Interviewer: The target is the TdcF protein from Oscillibacter: MKSAWSTPSAPRPSSWIAQVSKSDALGAAWVSGLISQEAGGEVITGTSVAEQTRLILENLKNIVEDMGLTMEHIIKTNIFMRDLKDFNEMDAVYRRYFNSENPPARQCVEAGVWGGLDVEISAVVVLR

The starting nanobody, numbered sequentially along its chain, is: EVQLVESGGGLVQAGGSLRLSCVASGIDISDDLLAWYRQPPGNERDWVATISDEETFYADSVKGRFTVSRDNAKNTLYLQMNSLEPEDTATYYCWDYDTRIWGQGTLVTVSS

Co-folded model of the target and the binder:
């Protein structure tokens, strides 16, 4: 069974996009891409890559915790950056949210990001 | 009240060195994620370096020339800047990620 799920503790996308799409059969969930946005929907511009990464990962944390899970249940992160020159700034913040001994798989590439922002992150979570 | 105060800026010739300090009051910064940013004249604020617990991170433009460190007994963040170039001219700010507090900045001018 596939189902949509959401929490007001993190930004919710438009009605055509699920914040989270769960598959009971696969035992996993896909979290839509998060950008620098408050839970109430306000896009926060003019901030550093570090602050954008912080807000994204705090929102991701709120999503997984409201699902009854932890950041340890994340098995994949997909990171999109407007400019890879900022990779180390993002990575310094990213490491605060994950464990070096059992980290999720990661993809980090250069791409355009909504709203002229610098970072977008999506994730895959195991539902255990 | 939480404050971060930068000092140590000034005028230096290209190839020279400076050491910047950022003294924290009202908080204990020993476990915080701390960073240096700089704002060149007429430009946006750029990331320079970050220190977490036991790790340091640097922008590519400063690797090998700048060293970030802290002295927990003095509640102070440092930036040692060596081999300075005119492109390093900027106002330097410290930032505490955990409190989201900026310092007021210290000006570094590198003359050719």
């Amino acid at each position: 069974m596939k189902s949509a799920w959401s929490t007001p503790s993190a930004p919710r996308p438009s009605s055509w996009i699920a914040q989270v799409s769960k598959s009971d059969a696969l035992g996993a969930a896909w979290v839509s891409g998060l950008i620098s946005q408050e839970a109430g929907g306000e896009v926060i511009t003019g901030t550093s890559v570090a602050e954008q990464t912080r807000l994204i990962l705090e929102n991701l944390k709120n999503i997984v915790e409201d699902m009854g899970l932890t950041m340890e249940h994340i098995i994949k992160t997909n990171i999109f950056m407007r400019d890879l020159k900022d990779f180390n700034e993002m990575d310094a913040v990213y490491r605060r949210y994950f464990n070096s001994e059992n980290p999720p798989a990661r993809q980090c590439v250069e791409a355009g990001v909504w709203g002229g922002l610098d970072v977008e992150i999506s994730a895959v979570v195991v539902l255990r | 009240e939480v404050q971060l105060v930068e000092s140590g800026g000034g005028l230096v010739q290209a190839g020279g060195s400076l050491r910047l300090s950022c003294v924290a009051s009202g908080i204990d910064i020993s476990d915080d994620l701390l960073a240096w940013y700089r704002q060149p004249p007429g430009n946006e604020r750029d990331w320079v370096a970050t220190i977490s617990d036991e790790e340091t991170f640097y922008a590519d433009s400063v690797k090998g020339r700048f060293t970030v460190s802290r002295d927990n007994a003095k509640n102070t963040l440092y930036l040692q800047m060596n081999s300075l170039e005119p492109e390093d001219t900027a106002t330097y700010y410290c930032w505490d990620y955990d409190t989201r507090i900026w310092g007021q900045g210290t000006l570094v001018t590198v003359s050719s």

Designer: All structures and outcomes here are computed predictions, not measurements.

Interviewer: Which binds more strongly, the starting design or a candidate with Y58Q+W95Y?

Designer: The starting design, by a wide predicted margin. The binder's Tyr58, in CDR2, makes a backbone hydrogen bond to the target's Asn88, while its Trp95, in CDR3, only grazes the target's Glu51. The candidate has no reliable pose, and neither replacement can be blamed alone.

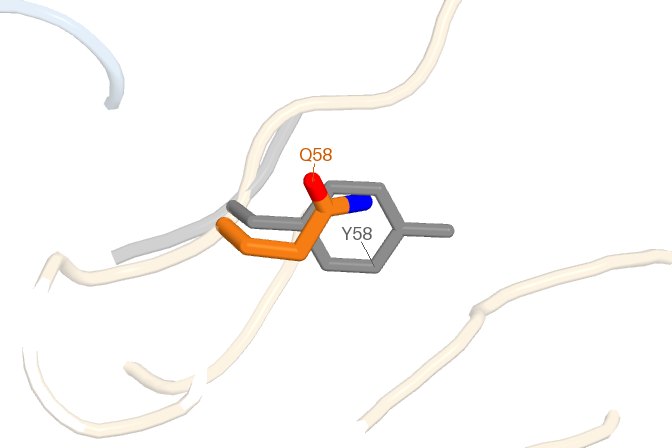
Y58Q, with no target residue near enough to draw; close-ups show old side chains in gray, new ones in orange and target residues in blue. These views use one predicted model apiece and draw its polar contacts as dashes; only those that persist from model to model count as bonds in the text.

Interviewer: Does D98E damage the interface?

Designer: Yes, predicted binding suffers badly. The binder's Asp98, in CDR3, forms a salt bridge with the target's Arg96. Glutamate keeps the charge, yet no convincing complex emerges, so its extra carbon may misplace the acid group.

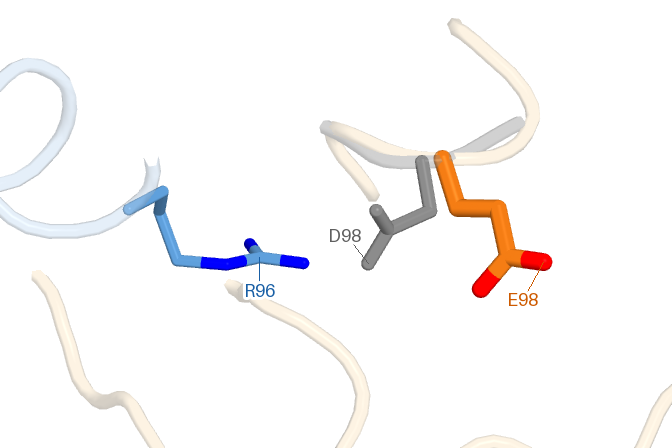
D98E overlaid on the earlier pose, with the target's Arg96.

Interviewer: Could T50Y give a tighter hold?

Designer: No, a far looser hold is predicted. The binder's Thr50, in CDR2, rests against the target's Ala92. Tyrosine leaves the pose uncertain, probably because its ring is too bulky for that spot.

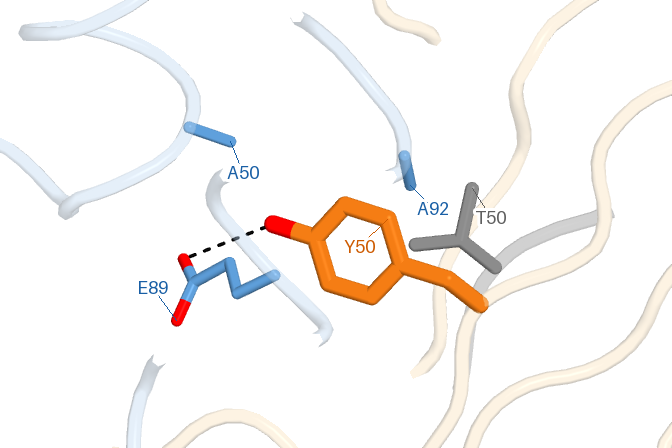
T50Y with the target's Ala50, Glu89 and Ala92.

Interviewer: True or false: E55R+Y58R costs some binding.

Designer: True, a large loss is predicted, with no dependable pose. The binder's Glu55, in CDR2, pairs with the target's Arg95, and arginine would turn that attraction into repulsion. That is a plausible cause, but the binder's Tyr58 changes too.

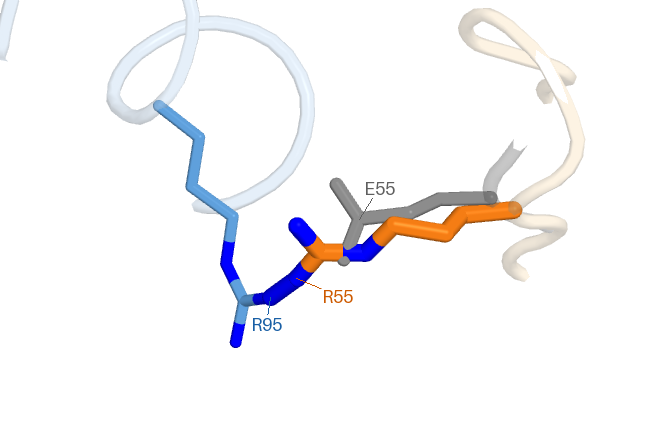
E55R with the target's Arg95.

Interviewer: What does S52N+R100T do to affinity?

Designer: It raises predicted affinity, making this the best design so far. In CDR2, Ser52 hardly reaches the target's Arg96, whereas Asn52 hydrogen-bonds to it. In CDR3, Arg100 has a salt bridge to the target's Glu51 but sits against the like-charged Arg54. Thr100 gives up the bridge, removes the repulsion and keeps the packing.

The binder's Trp95 also gains contact with the target's Ala50, and the binder's Tyr97 adds a backbone hydrogen bond to Arg54 and packing against the target's own Tyr97. Either replacement could be responsible for the gain.

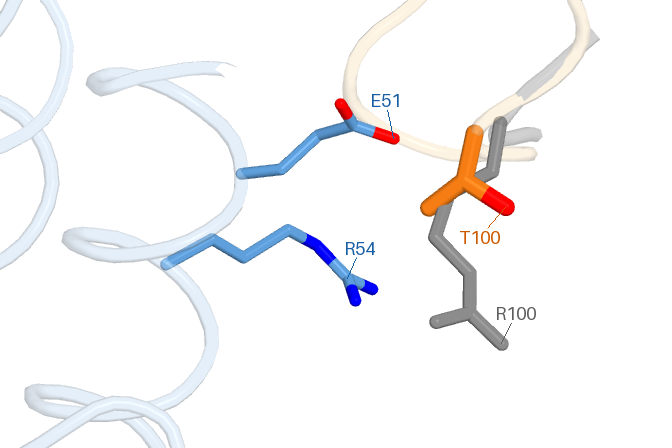
R100T with the target's Glu51 and Arg54.

Interviewer: How would you describe the impact of F57Q?

Designer: Negative, in the prediction. The binder's Phe57, in CDR2, lies against the target's Ala92 and Arg95. Glutamine keeps only the Ala92 contact, suggesting that the flat ring is useful for covering the arginine.

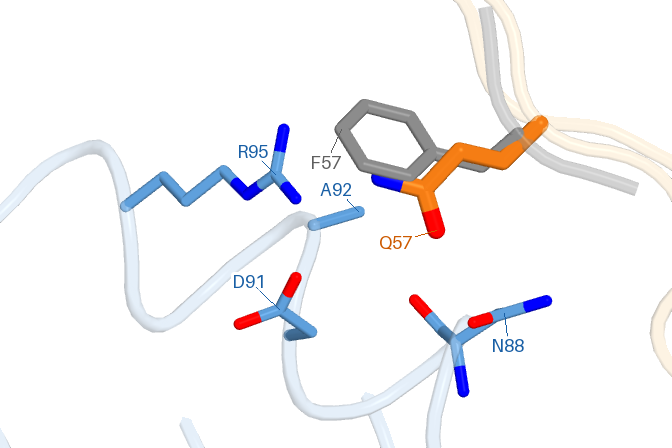
F57Q with the target's Asn88, Asp91, Ala92 and Arg95.

Interviewer: How does T100E rank against the best design so far?

Designer: The candidate is predicted to bind more strongly, so Glu100 stays. Like threonine, it packs against the target's Arg54, but it adds a salt bridge. A position that began by repelling this arginine now attracts it, which likely explains the gain.

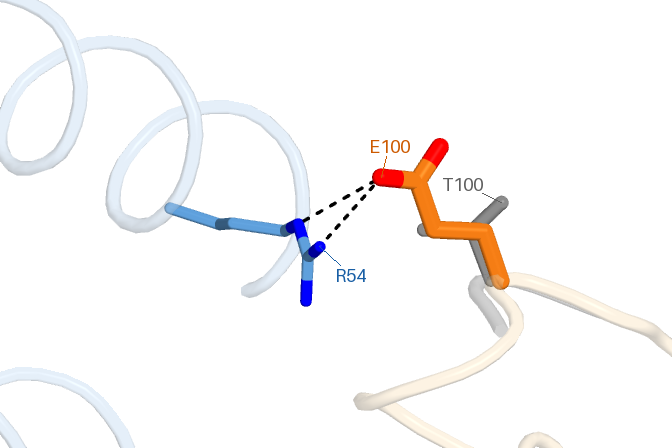
T100E with the target's Arg54.

Interviewer: Does L33I harm the interface?

Designer: Yes, predicted binding falls sharply. The binder's Leu33, in CDR1, nestles against the target's Val93 and Arg96. Isoleucine is just as large and greasy, yet yields no trustworthy pose. Its branch lies closer to the backbone, so shape may be what matters.

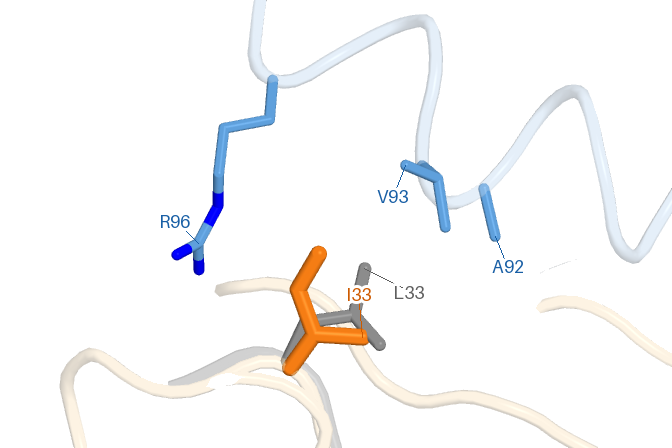
L33I with the target's Ala92, Val93 and Arg96.

Interviewer: Could Y58F tighten the grip?

Designer: No, the predicted grip stays similar, and Tyr58 is kept. Both residues hydrogen-bond to the target's Asn88 through the binder's backbone, so the tyrosine hydroxyl appears dispensable.

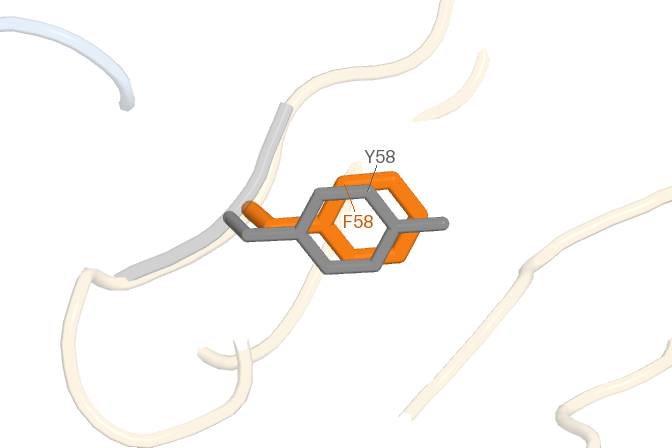
Y58F, with no target residue near enough to draw.

Interviewer: True or false: Y97Q sacrifices some binding.

Designer: True, and the predicted loss is large. The binder's Tyr97, in CDR3, packs against the target's Arg54, Val93, Arg96 and Tyr97, and hydrogen-bonds to the first and last. Glutamine gives no settled pose. It is probably too polar for a patch formed partly by valine and the carbon stems of arginines.

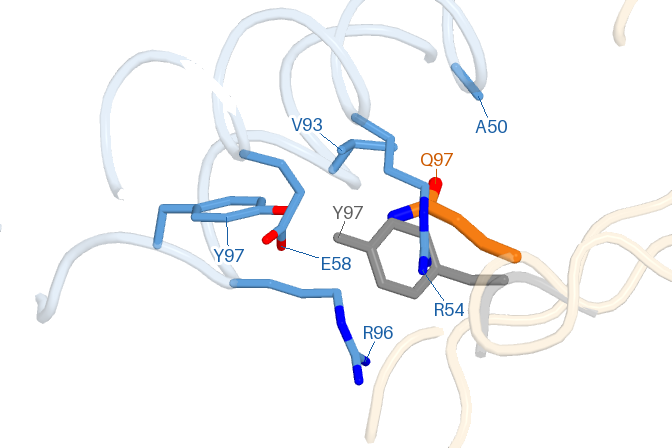
Y97Q overlaid on the earlier pose, with target residues including Arg54, Val93, Arg96 and Tyr97.

Interviewer: What does Y97R do to affinity?

Designer: It greatly lowers predicted affinity, again without a credible pose. Arginine has the length to reach the same patch, but would bring positive charge close to the target's Arg54 and Arg96, which is likely unfavorable.

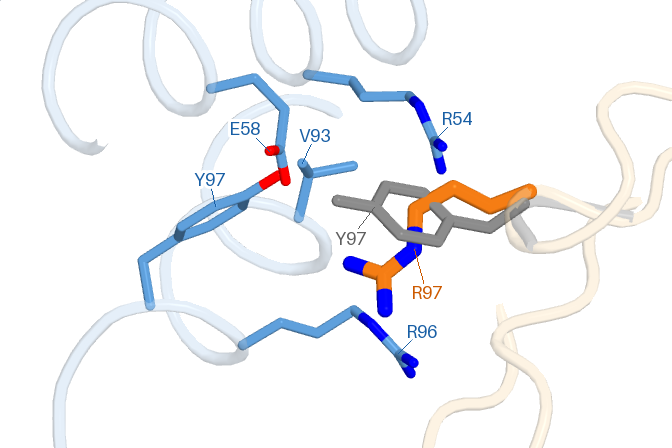
Y97R overlaid on the earlier pose, with target residues including Arg54, Val93, Arg96 and Tyr97.

Interviewer: What is the impact of F57N?

Designer: Strongly negative, as modelled, with no reliable placement of the binder. Asparagine is polar like glutamine and shorter still, so it presumably does even less to replace the ring's contact with the target's Ala92 and Arg95.

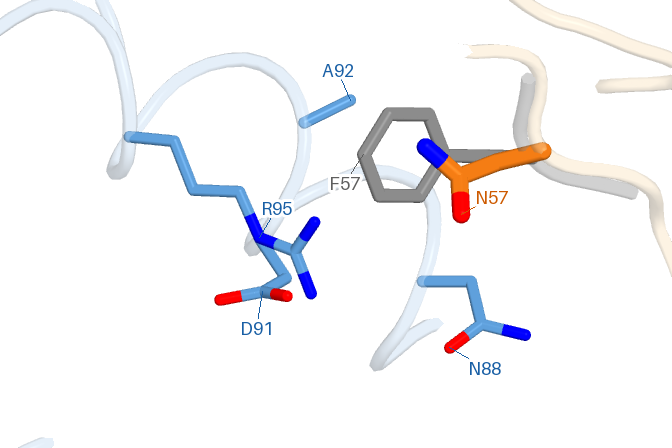
F57N with the target's Asn88, Asp91, Ala92 and Arg95.

Interviewer: Which binds better, L33V+E100Y or the best design so far?

Designer: The best design so far, by a large predicted margin. Valine shortens the side chain facing the target's Val93 and Arg96, while tyrosine cannot form the salt bridge to Arg54. The pose is uncertain, and either change could contribute.

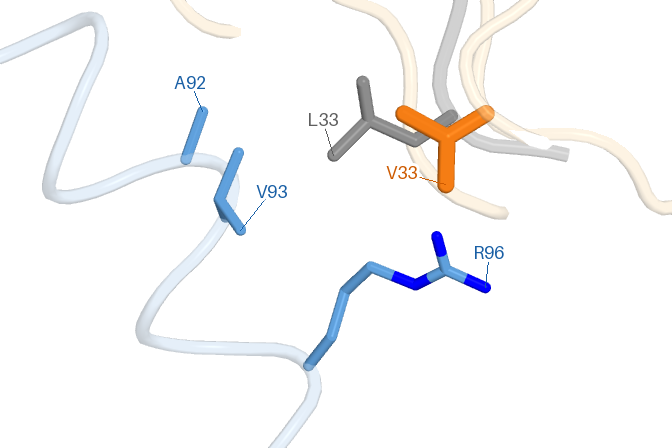
L33V with the target's Ala92, Val93 and Arg96.

Interviewer: Does L33E+E100Q damage the interface?

Designer: Yes, predicted binding suffers severely, and no firm pose emerges. Glu33 might seem a partner for the target's Arg96, but it would also put a charge against the nonpolar Val93. Gln100 meanwhile drops the charge that pairs with the target's Arg54. The two effects cannot be separated.

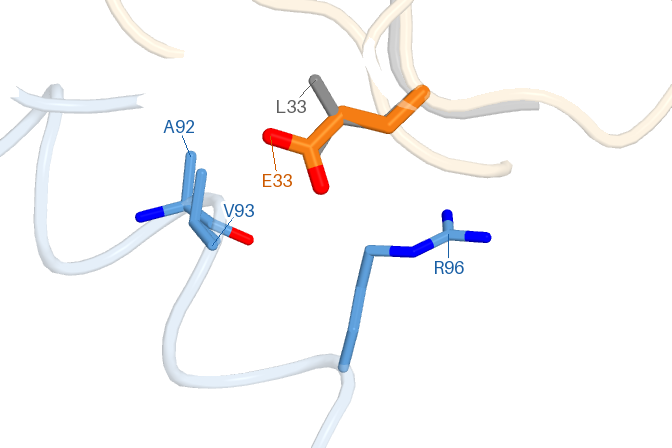
L33E overlaid on the earlier pose, with the target's Ala92, Val93 and Arg96.

Interviewer: Could Y97L give a tighter hold?

Designer: Yes, a tighter hold is predicted, and this becomes the best design so far. Leucine keeps the backbone hydrogen bond to the target's Arg54 and the packing on Arg54 and Val93, while losing touch with the target's Arg96 and Tyr97. Those contacts don't explain a gain. Given the glutamine and arginine results, I infer that the site wants a hydrophobic side chain but needs no ring.

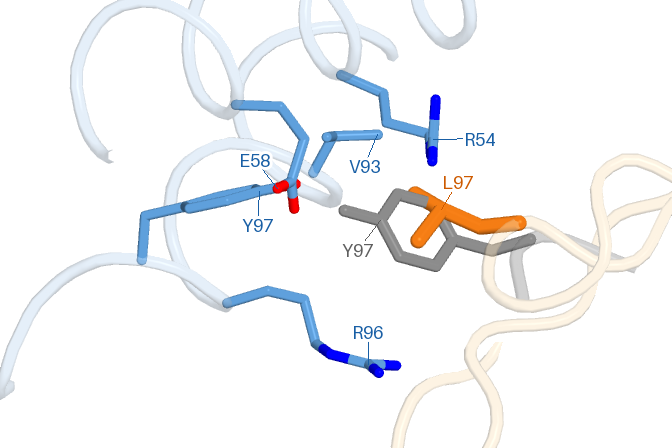
Y97L with target residues including Arg54, Val93, Arg96 and Tyr97.

Interviewer: True or false: L97M costs some binding.

Designer: False; predicted binding improves, and Met97 is carried forward. The backbone hydrogen bond to the target's Arg54 goes, but methionine packs against Arg54 and Val93 and regains Arg96. Its flexible, unbranched chain probably follows this surface better while remaining nonpolar.

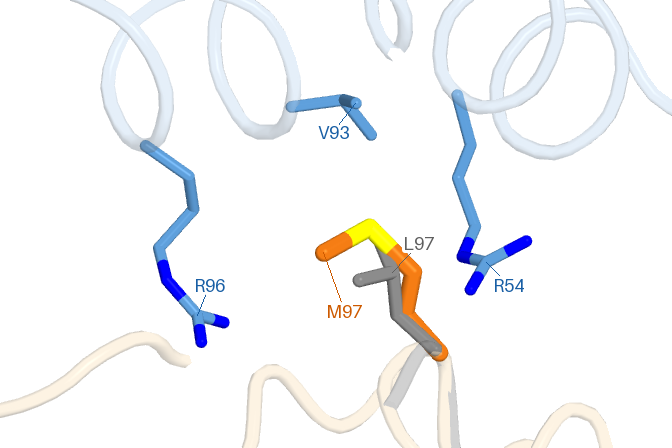
L97M with the target's Arg54, Val93 and Arg96.

Interviewer: What does N52S+E100K do to affinity?

Designer: It lowers predicted affinity. The binder's Ser52 still hydrogen-bonds to the target's Arg96 here, but lacks asparagine's packing against it. Lys100 still touches the target's Arg54, but swaps the salt bridge for repulsion. The charge reversal fits the earlier results at that position, though serine may share the blame.

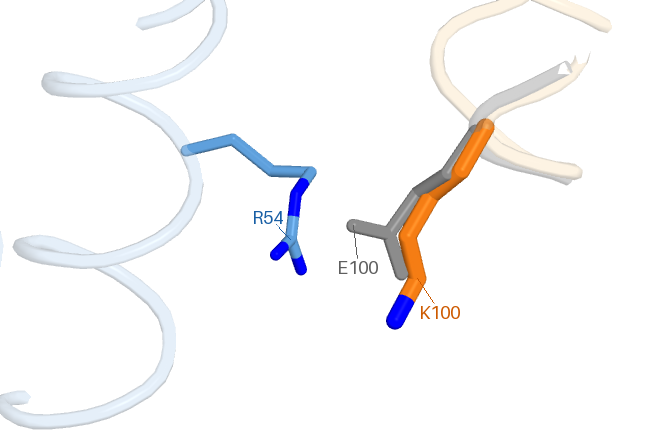
E100K with the target's Arg54.

Interviewer: How would you describe the impact of L33I, now that the binder carries Met97?

Designer: Strongly negative in the prediction. This time there is a pose to inspect: Ile33 keeps contact with the target's Arg96 but loses Val93. The binder's Asp31 gains a backbone hydrogen bond to Arg96, and its Asn52 trades packing on Arg96 for a hydrogen bond to the backbone of the target's Ala92. Those bonds apparently cannot make up for leucine's fit.

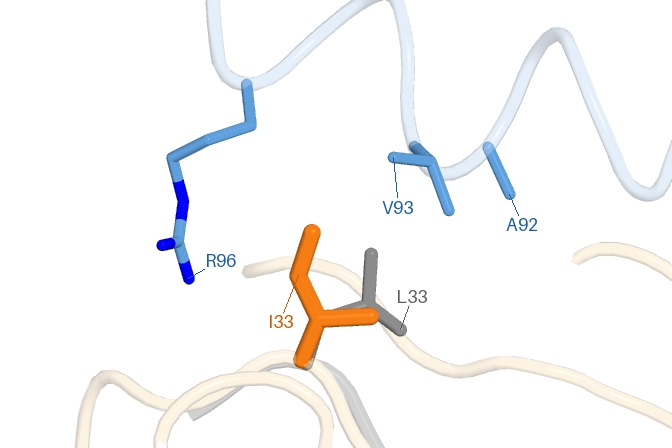
L33I with the target's Ala92, Val93 and Arg96.

Interviewer: How does W95L rank against the best design so far?

Designer: The candidate is predicted to bind far more weakly. The binder's Trp95 packs against the target's Ala50 and Glu51, whereas leucine makes no lasting contact. The binder's Met97 also leaves Arg54, Val93 and Arg96 for Ala50, and a regained backbone hydrogen bond from Tyr58 to the target's Asn88 does not compensate. The large ring may help hold CDR3 in place.

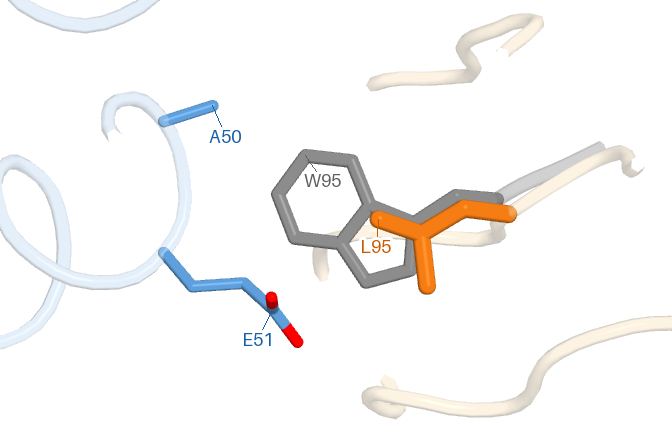
W95L with the target's Ala50 and Glu51.

Interviewer: Which design is best overall?

Designer: The one carrying S52N+Y97M+R100E relative to the start. It is predicted to bind far better than the starting design, with a confidently modelled interface.

Its sequence is: EVQLVESGGGLVQAGGSLRLSCVASGIDISDDLLAWYRQPPGNERDWVATINDEETFYADSVKGRFTVSRDNAKNTLYLQMNSLEPEDTATYYCWDMDTEIWGQGTLVTVSS

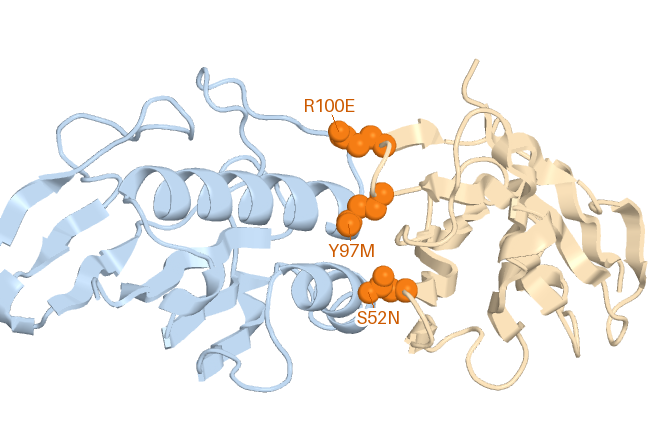
The final complex, with the target in pale blue, the binder in pale orange and side chains that differ from the start as orange spheres.

Interviewer: What does this target want from a binder?

Designer: The predictions favor meeting the arginines of its mostly helical site with acids: the binder's Glu100 for Arg54, Glu55 for Arg95, and Asp98, at exactly that length, for Arg96. The binder's Asn52 adds a hydrogen bond and packing at Arg96.

They also favor well-fitted nonpolar contacts: the binder's Leu33 and Met97 on the target's Val93, Phe57 over Ala92 and Arg95, and Trp95 on Ala50 and Glu51, with a small Thr50 beside Ala92. The binder's position 58 accepts either tyrosine or phenylalanine. Its framework residues Tyr37, Trp47 and Trp102 contact the target's Ser48, Glu51, Asn88 and Glu89 between them, but no candidate tests their importance.

The predictions argue against positive charge near the target's arginines and, on the binder, against polar side chains at 57 or 97, a bulky ring at 50, a smaller residue at 95, and even so mild a swap as isoleucine at 33.